Nanobody design against a DUF3806 domain-containing protein

The target was a DUF3806 domain-containing protein from Oceanospirillaceae.

Target sequence: MYDFKSQQNFEIWKDKIPQKIDSLKSRLGGAIDFQKSDLDVIQALGNWILESFENISDIKSSPDIWDELSCFLGEVYKAKIDGFWDINLDPNNKSDVYFSVPVVCKEPPVTCPSRTITTHISRKNPDFLIESVKKQMKRFGKL

Starting nanobody, numbered sequentially rather than by an antibody scheme: EVQLVESGGGVVQPGGSLRLSCVASRIDYIINIVAWYRQTPGNQRDWLATITRKGYTSYADSVKGRFTVSRDNAKNTVYLQMNSLRPEDTALYYCRDIVKDYWGQGTLVTVSS

Structure prediction before any mutation:
């Protein structure tokens, strides 16, 4: 889904995160109550994603909603751990599994929201997303 | 290039029933997650119901208990069964594939005595 050619392309992507979250809310309508706390929303999305996508190829063929879900999850990580969005575009480090993929970081190891969503689908565990957020919160003393 | 197509709208008396259908304009497109909306003139589209690929459903409070969304995957069709219709249900009804963001052109439902 992601193939950023420059730091500037990544900065433009970050600037559009609020609009992508608004688009996600429009798609989901009242099926998800975004007025609830971020953790309650993540729990509800965990269930909704497993009802909506059978396997990872289903979401990979739908990059717009995959990106929107990734933006929302990443913003939750960022807020909960006081982290920041980052990207590795170093041509001398292309072996990084997250090369050219947006991650949320405070300290290494980083968190990759787009990969967390595909892992959630492949694991078939409705609690995988919320446990992933809680694990990062515990790591940084926020839970 | 893909559009959804609604059908089944018409005129009914209060208390009556209608069944709307939603299909894809292309035979080779398998519809994904479908949401139903309605719109009255001068207003935004109101979300009514959603059905996932696996058949999990959600409803707006305004229609819960009166409307039922369902799907027949063998026919690649989603339905909205509308019972106990009221004059305030008069609207243009749309289906939307929320994964690909495809919409229909709408089907008119008029509830009047």
């Amino acid at each position: 889904m992601y193939d950023f050619k420059s730091q500037q392309n990544f900065e433009i992507w970050k600037d559009k995160i609020p609009q992508k979250i608004d688009s996600l809310k429009s798609r989901l309508g009242g099926a998800i109550d975004f007025q609830k706390s971020d953790l309650d929303v993540i729990q509800a999305l965990g269930n909704w994603i497993l009802e909506s996508f059978e396997n990872i190829s289903d979401i990979k063929s739908s990059p717009d909603i995959w990106d929107e879900l990734s933006c929302f999850l990443g913003e939750v990580y960022k807020a909960k751990i006081d982290g920041f969005w980052d990207i590795n575009l170093d041509p001398n480090n292309k072996s990084d599994v997250y090369f050219s993929v947006p991650v949320v970081c405070k300290e290494p190891p980083v968190t990759c929201p787009s990969r967390t969503i595909t892992t959630h689908i492949s694991r078939k565990n409705p609690d995988f997303l919320i446990e992933s957020v809680k694990k990062q919160m515990k790591r940084f003393g926020k839970l | 290039e893909v559009q959804l197509v609604e059908s089944g709208g018409g005129v009914v008396q209060p208390g009556g029933s209608l069944r709307l259908s939603c299909v894809a304009s292309r035979i080779d497109y398998i519809i994904n997650i479908v949401a139903w909306y309605r719109q009255t003139p001068g207003n935004q589209r109101d979300w009514l119901a959603t059905i996932t690929r696996k058949g999990y459903t959600s409803y707006a409070d305004s229609v819960k208990g009166r409307f039922t969304v369902s799907r027949d995957n063998a026919k690649n069709t989603v339905y909205l069964q509308m019972n106990s219709l009221r004059p305030e249900d008069t609207a243009l009804y749309y289906c939307r594939d929320i994964v690909k963001d495809y919409w229909g052109q709408g089907t008119l439902v008029t509830v009047s005595s």

All structures and outcomes here were computed predictions, not experimental measurements.

Round 1 made the change K54H in CDR2, and predicted affinity was lower. The nanobody's Lys54 had hydrogen-bonded to the backbone of target Leu50, lain against Glu51 and formed a salt bridge with Glu54. Histidine, shorter and mostly uncharged, only rested against Glu54, probably a poorer match for this acidic patch. The starting design remained the current lead.

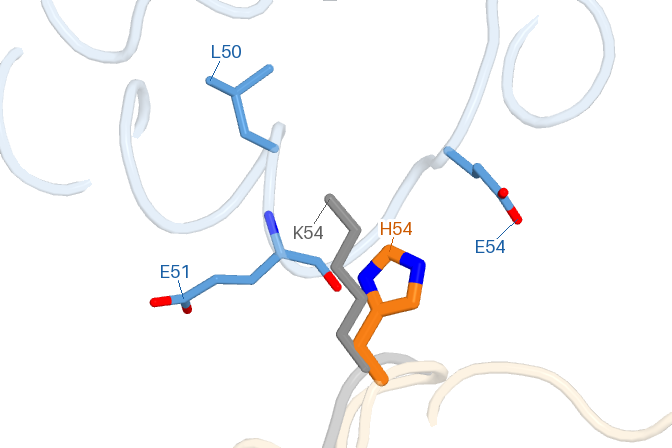
K54H beside target Leu50, Glu51 and Glu54, with the old side chain gray, the new one orange and target residues blue. Each close-up shows one of several predicted models, with close polar atoms joined by dashes; the text follows the consensus of the predictions, so the two can differ.

Round 2 tried I33F+R53S+K100D, which was predicted to be very harmful. In the current lead, Ile33 of CDR1 sat against target Trp48 and Ser52, Arg53 of CDR2 paired with target Asp58, and Lys100 of CDR3 hydrogen-bonded to the backbone of target Ser61. The variant could not be placed reliably on the target and was dropped. Added bulk and lost positive charge were both possible causes.

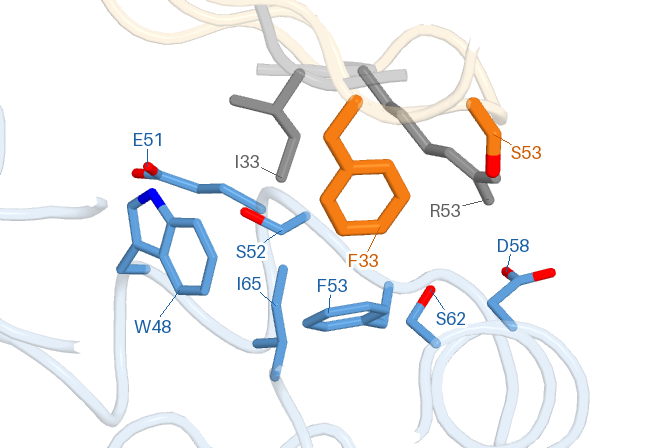
I33F and R53S with target Trp48, Glu51, Ser52, Phe53, Asp58, Ser62 and Ile65.

Round 3 tested K54R, and predicted affinity was about the same. Arginine stayed against target Glu51 but lost the bond to Leu50 and the salt bridge to Glu54. Since histidine had fared worse, a long, positive side chain along Glu51 may have mattered more than either bond. Lys54 stayed.

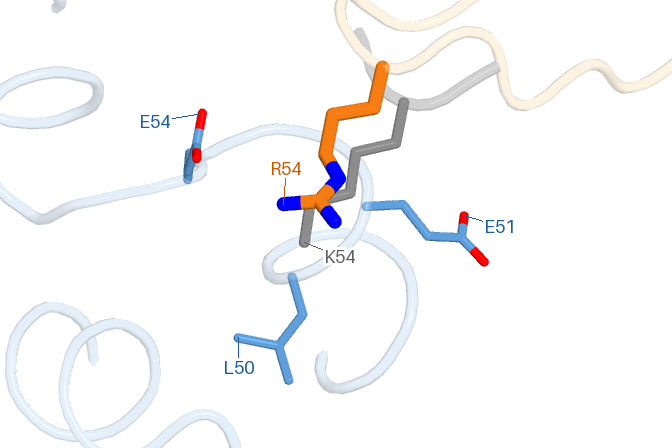
K54R with target Leu50, Glu51 and Glu54.

Round 4 introduced I33N, and the nanobody was more likely to bind, by the model. Asparagine gave up isoleucine's contact with target Trp48 but stayed against Ser52 and added a hydrogen bond to it. In CDR3, Val99 also came to lie against target Phe53. A polar partner apparently suited the target's serine better than a hydrocarbon did, and this design became the current lead.

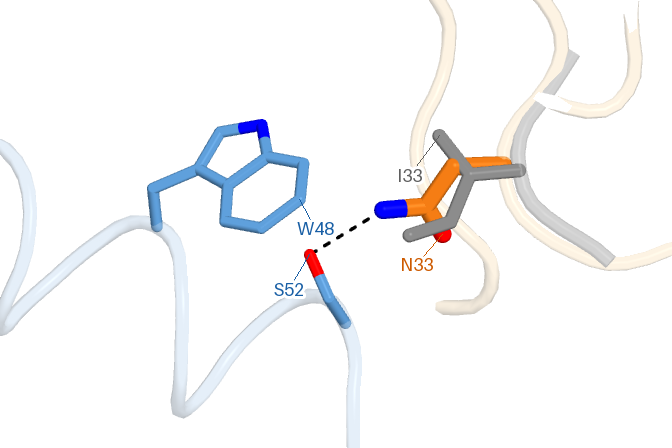
I33N with target Trp48 and Ser52.

In round 5, T52L in CDR2 was predicted to be harmless. Thr52 had rested on target Glu51, and the longer, nonpolar leucine reached Trp48 as well. The extra contact brought no clear benefit, so the current lead kept threonine.

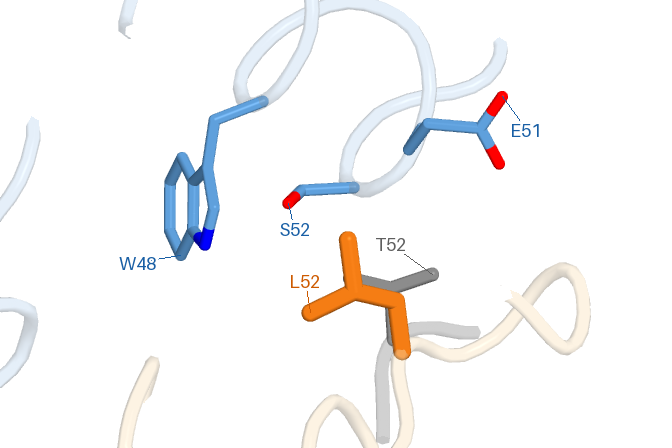
T52L with target Trp48, Glu51 and Ser52.

Round 6 combined T52F+S58L+V99Y, and predicted affinity was much lower. Thr52 had lain against target Glu51, Ser58 had grazed target Ala31, and Val99 had touched target Phe53 while bonding through its backbone to Arg27. All three replacements were larger, so crowding was plausible, but there was no trustworthy model of the complex to show it. None was kept.

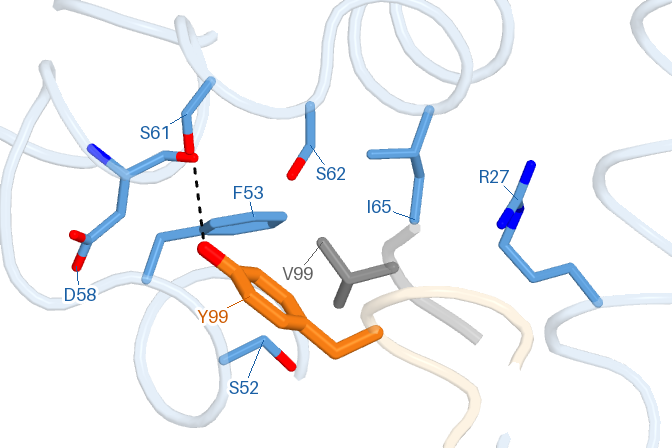
V99Y with target Arg27, Ser52, Phe53, Asp58, Ser61, Ser62 and Ile65.

With N33L+R53G+S58R in round 7, the nanobody was far less likely to bind, by the model. The changes removed the side chains that bonded to target Ser52 and Asp58, and put a long, charged residue at a position that had only brushed target Ala31. No dependable binding arrangement emerged, leaving the cause unresolved, and the current lead stood.

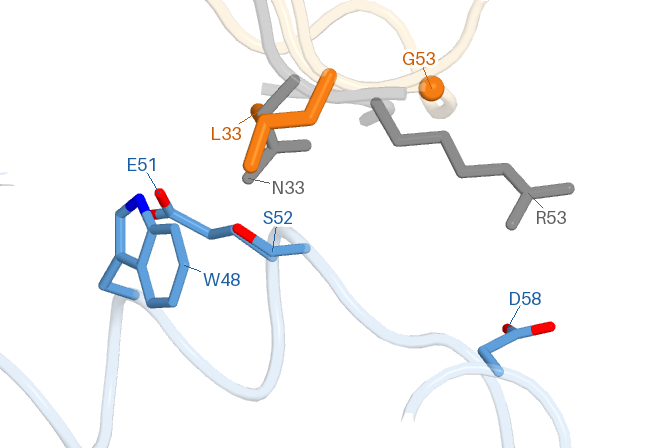
N33L and R53G with target Trp48, Glu51, Ser52 and Asp58.

Round 8 tried V34T+T52L+T57A, which was predicted to be helpful. Leu52 again lay against target Trp48 and Glu51, while nanobody positions 34 and 57 made no lasting target contact before or after. Asn33 shifted its hydrogen bond to the backbone of target Ser52, Arg53 settled against that serine, and Val99 reached target Ile65. Because T52L alone had been neutral, one or both of the other changes probably contributed, perhaps by adjusting how the loops sat. All three went into the current lead.

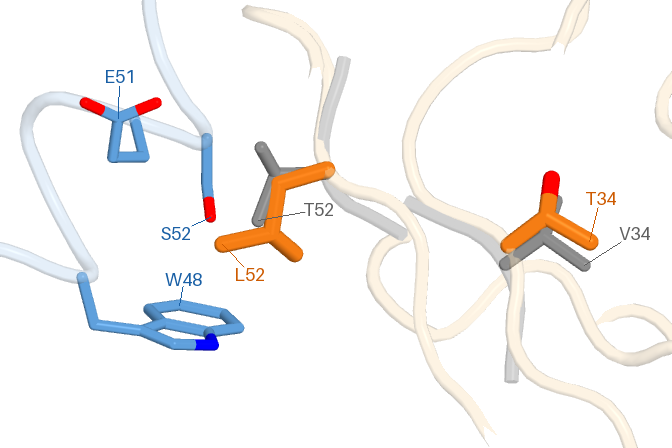
T52L and V34T with target Trp48, Glu51 and Ser52.

Round 9 brought N33G+L52Y+V99Y, and predicted affinity fell sharply. Glycine removed the side chain that bonded to target Ser52. Tyrosines replaced the leucine against target Trp48 and Glu51 and the valine against target Phe53 and Ile65. The complex could not be modelled with confidence, and the changes were discarded. As in round 6, aromatic rings at nanobody positions 52 and 99 may have been too large, though neither was tested alone.

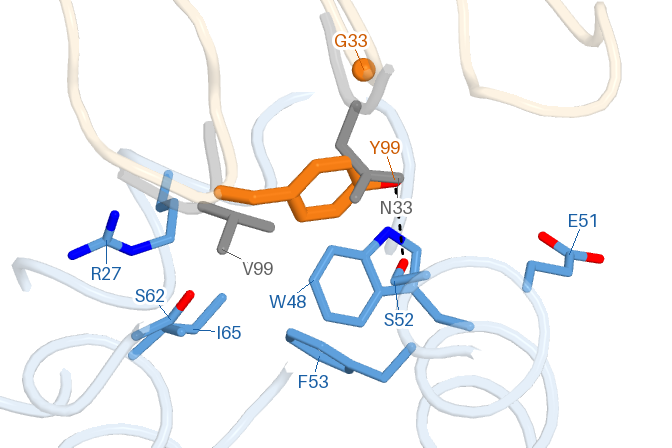
V99Y and N33G with target Arg27, Trp48, Glu51, Ser52, Phe53, Ser62 and Ile65.

In round 10, I31L in CDR1 was predicted to be very harmful. Neither isoleucine nor leucine held a steady contact with the target. However, Asn33 moved its bond from the backbone of target Ser52 to the side chain, and the framework residues Tyr37 and Trp47 lost, respectively, a hydrogen bond to the backbone of target Ser26 and a contact with target Gly29. Isoleucine's shape may have supported the loop, although the contacts did not fully explain so large an effect. Ile31 was retained.

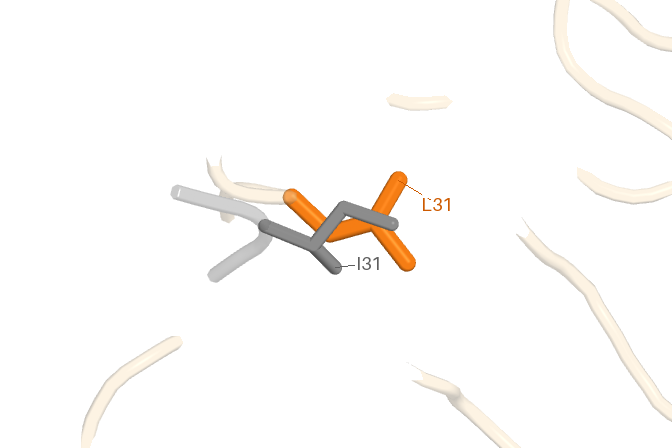
I31L, with no target residue close enough to be drawn.

Round 11 tested N33S, which left predicted affinity essentially unchanged. Serine hydrogen-bonded to the side chain of target Ser52 instead of its backbone. The nanobody's Thr50 gained a contact with target Ala31, while Trp47 and Val99 lost theirs with target Gly29 and Ile65. Either small polar residue seemed to serve at position 33, and the current lead kept asparagine.

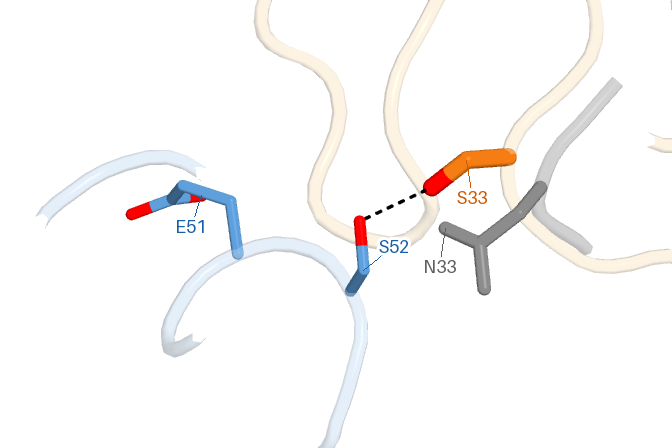
N33S with target Glu51 and Ser52.

Round 12 made N33L+L52I+R53K, and the design was much less likely to bind, by the model. Asn33 and Arg53 had both met target Ser52, and Leu52 had covered target Trp48 and Glu51. The variant's position on the target was too uncertain to read new contacts from. Leucine's inability to hydrogen-bond through its side chain at position 33 was one possible cause, shared with round 7. The current lead was unchanged.

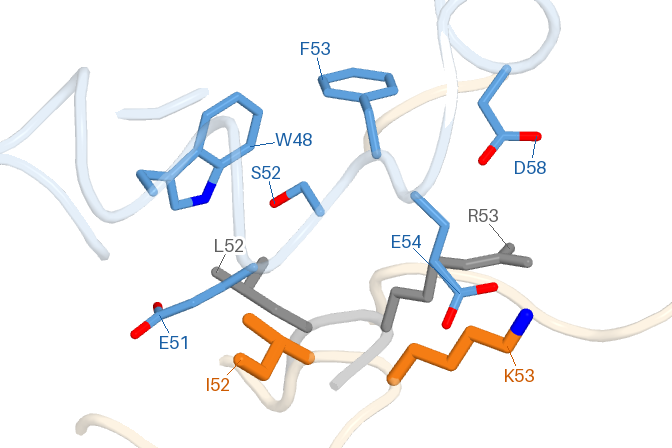
R53K and L52I with target Trp48, Glu51, Ser52, Phe53, Glu54 and Asp58.

For I30P+R53M+R96K in round 13, predicted affinity was higher. Where Arg53 had rested only on target Ser52, methionine lay along Ser52, Phe53 and Glu54 and made a backbone-to-backbone hydrogen bond with Glu51. In CDR3, Arg96 had bonded to target Ser26 and leaned on Arg27, whereas lysine bonded to the backbone of Arg27. Position 30 in CDR1 had no steady target contact as either residue. Lys54 also closed against target Leu50, and Val99 left target Ile65. The flexible, nonpolar methionine may have fitted this surface better, but its share could not be separated from the others. All three were carried forward.

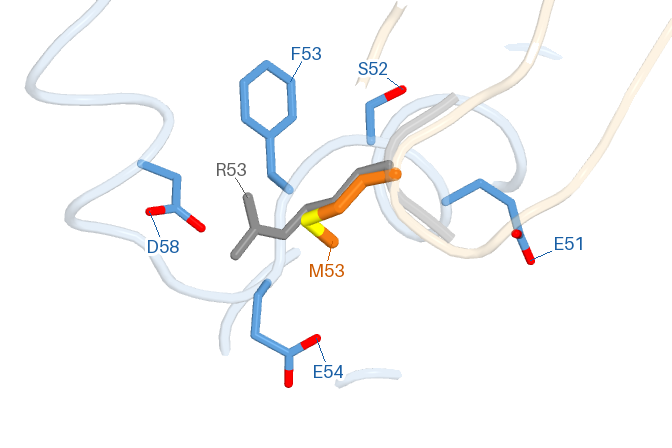
R53M with target Glu51, Ser52, Phe53, Glu54 and Asp58.

Round 14 tried Y56G+S58N+D101N, which was predicted to be harmless. Losing the Tyr56 ring left only a glancing contact with target Glu51, but Met53 now touched that glutamate. Asn58 sat more firmly on target Ala31 than serine had, and position 101 in CDR3 just skimmed target Arg27 either way. The gains and losses may have cancelled, and the changes were not adopted.

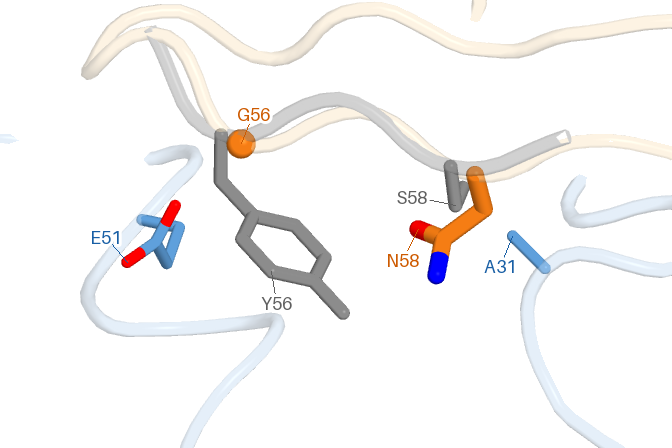
Y56G and S58N with target Ala31 and Glu51.

In round 15, M53K+K54R+K96R lowered predicted affinity. Lys53 formed salt bridges with target Glu54 and Asp58 but lost the Phe53 contact and the backbone bond to Glu51. Arg54 held on to target Glu51 while giving up Leu50 and Glu54, and Arg96 bonded to target Ser26 again. K54R had been neutral on an earlier design, which hinted at the other two changes without proving either responsible. The current lead stayed.

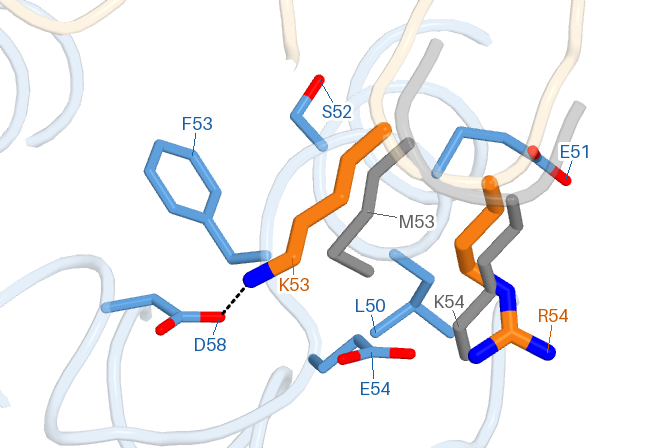
M53K and K54R with target Leu50, Glu51, Ser52, Phe53, Glu54 and Asp58.

The best design was the one from round 13, carrying I30P+I33N+V34T+T52L+R53M+T57A+R96K. Its interface was modelled with confidence, and its predicted affinity was far higher than that of the starting nanobody.

Final sequence: EVQLVESGGGVVQPGGSLRLSCVASRIDYPINNTAWYRQTPGNQRDWLATILMKGYASYADSVKGRFTVSRDNAKNTVYLQMNSLRPEDTALYYCKDIVKDYWGQGTLVTVSS

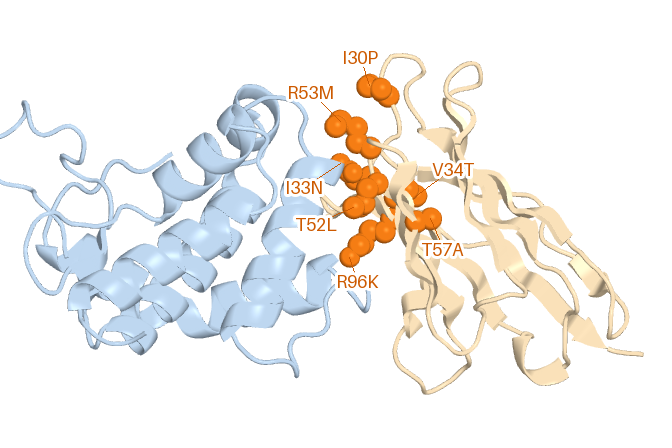
The whole final complex, with the target pale blue, the nanobody pale orange and side chains that differ from the start as orange spheres.

Against the target's stretch from Trp48 to Glu54, the predictions favored a small polar residue at nanobody position 33 to hydrogen-bond with Ser52, and a long, positive one at 54 beside Glu51. Leucine at 52 and methionine at 53 supplied nonpolar contact there, though their benefit appeared only in combinations, as did that of Pro30, Thr34, Ala57 and Lys96. The rest of the modelled interface relied on the nanobody's Trp47 against target Gly29 to Ala31, Lys96 and the backbones of Ile98 and Val99 bonding to target Arg27, and Lys100 bonding to target Ser61 and Ser62.

The predictions disfavored histidine at nanobody position 54 and leucine at 31, even though the latter lay outside the interface. Aromatic residues at 52 and 99, and leucine, phenylalanine or glycine at 33, occurred only in combinations that fared badly, so they were suspects rather than established causes. New salt bridges or extra contacts did not by themselves ensure higher predicted affinity.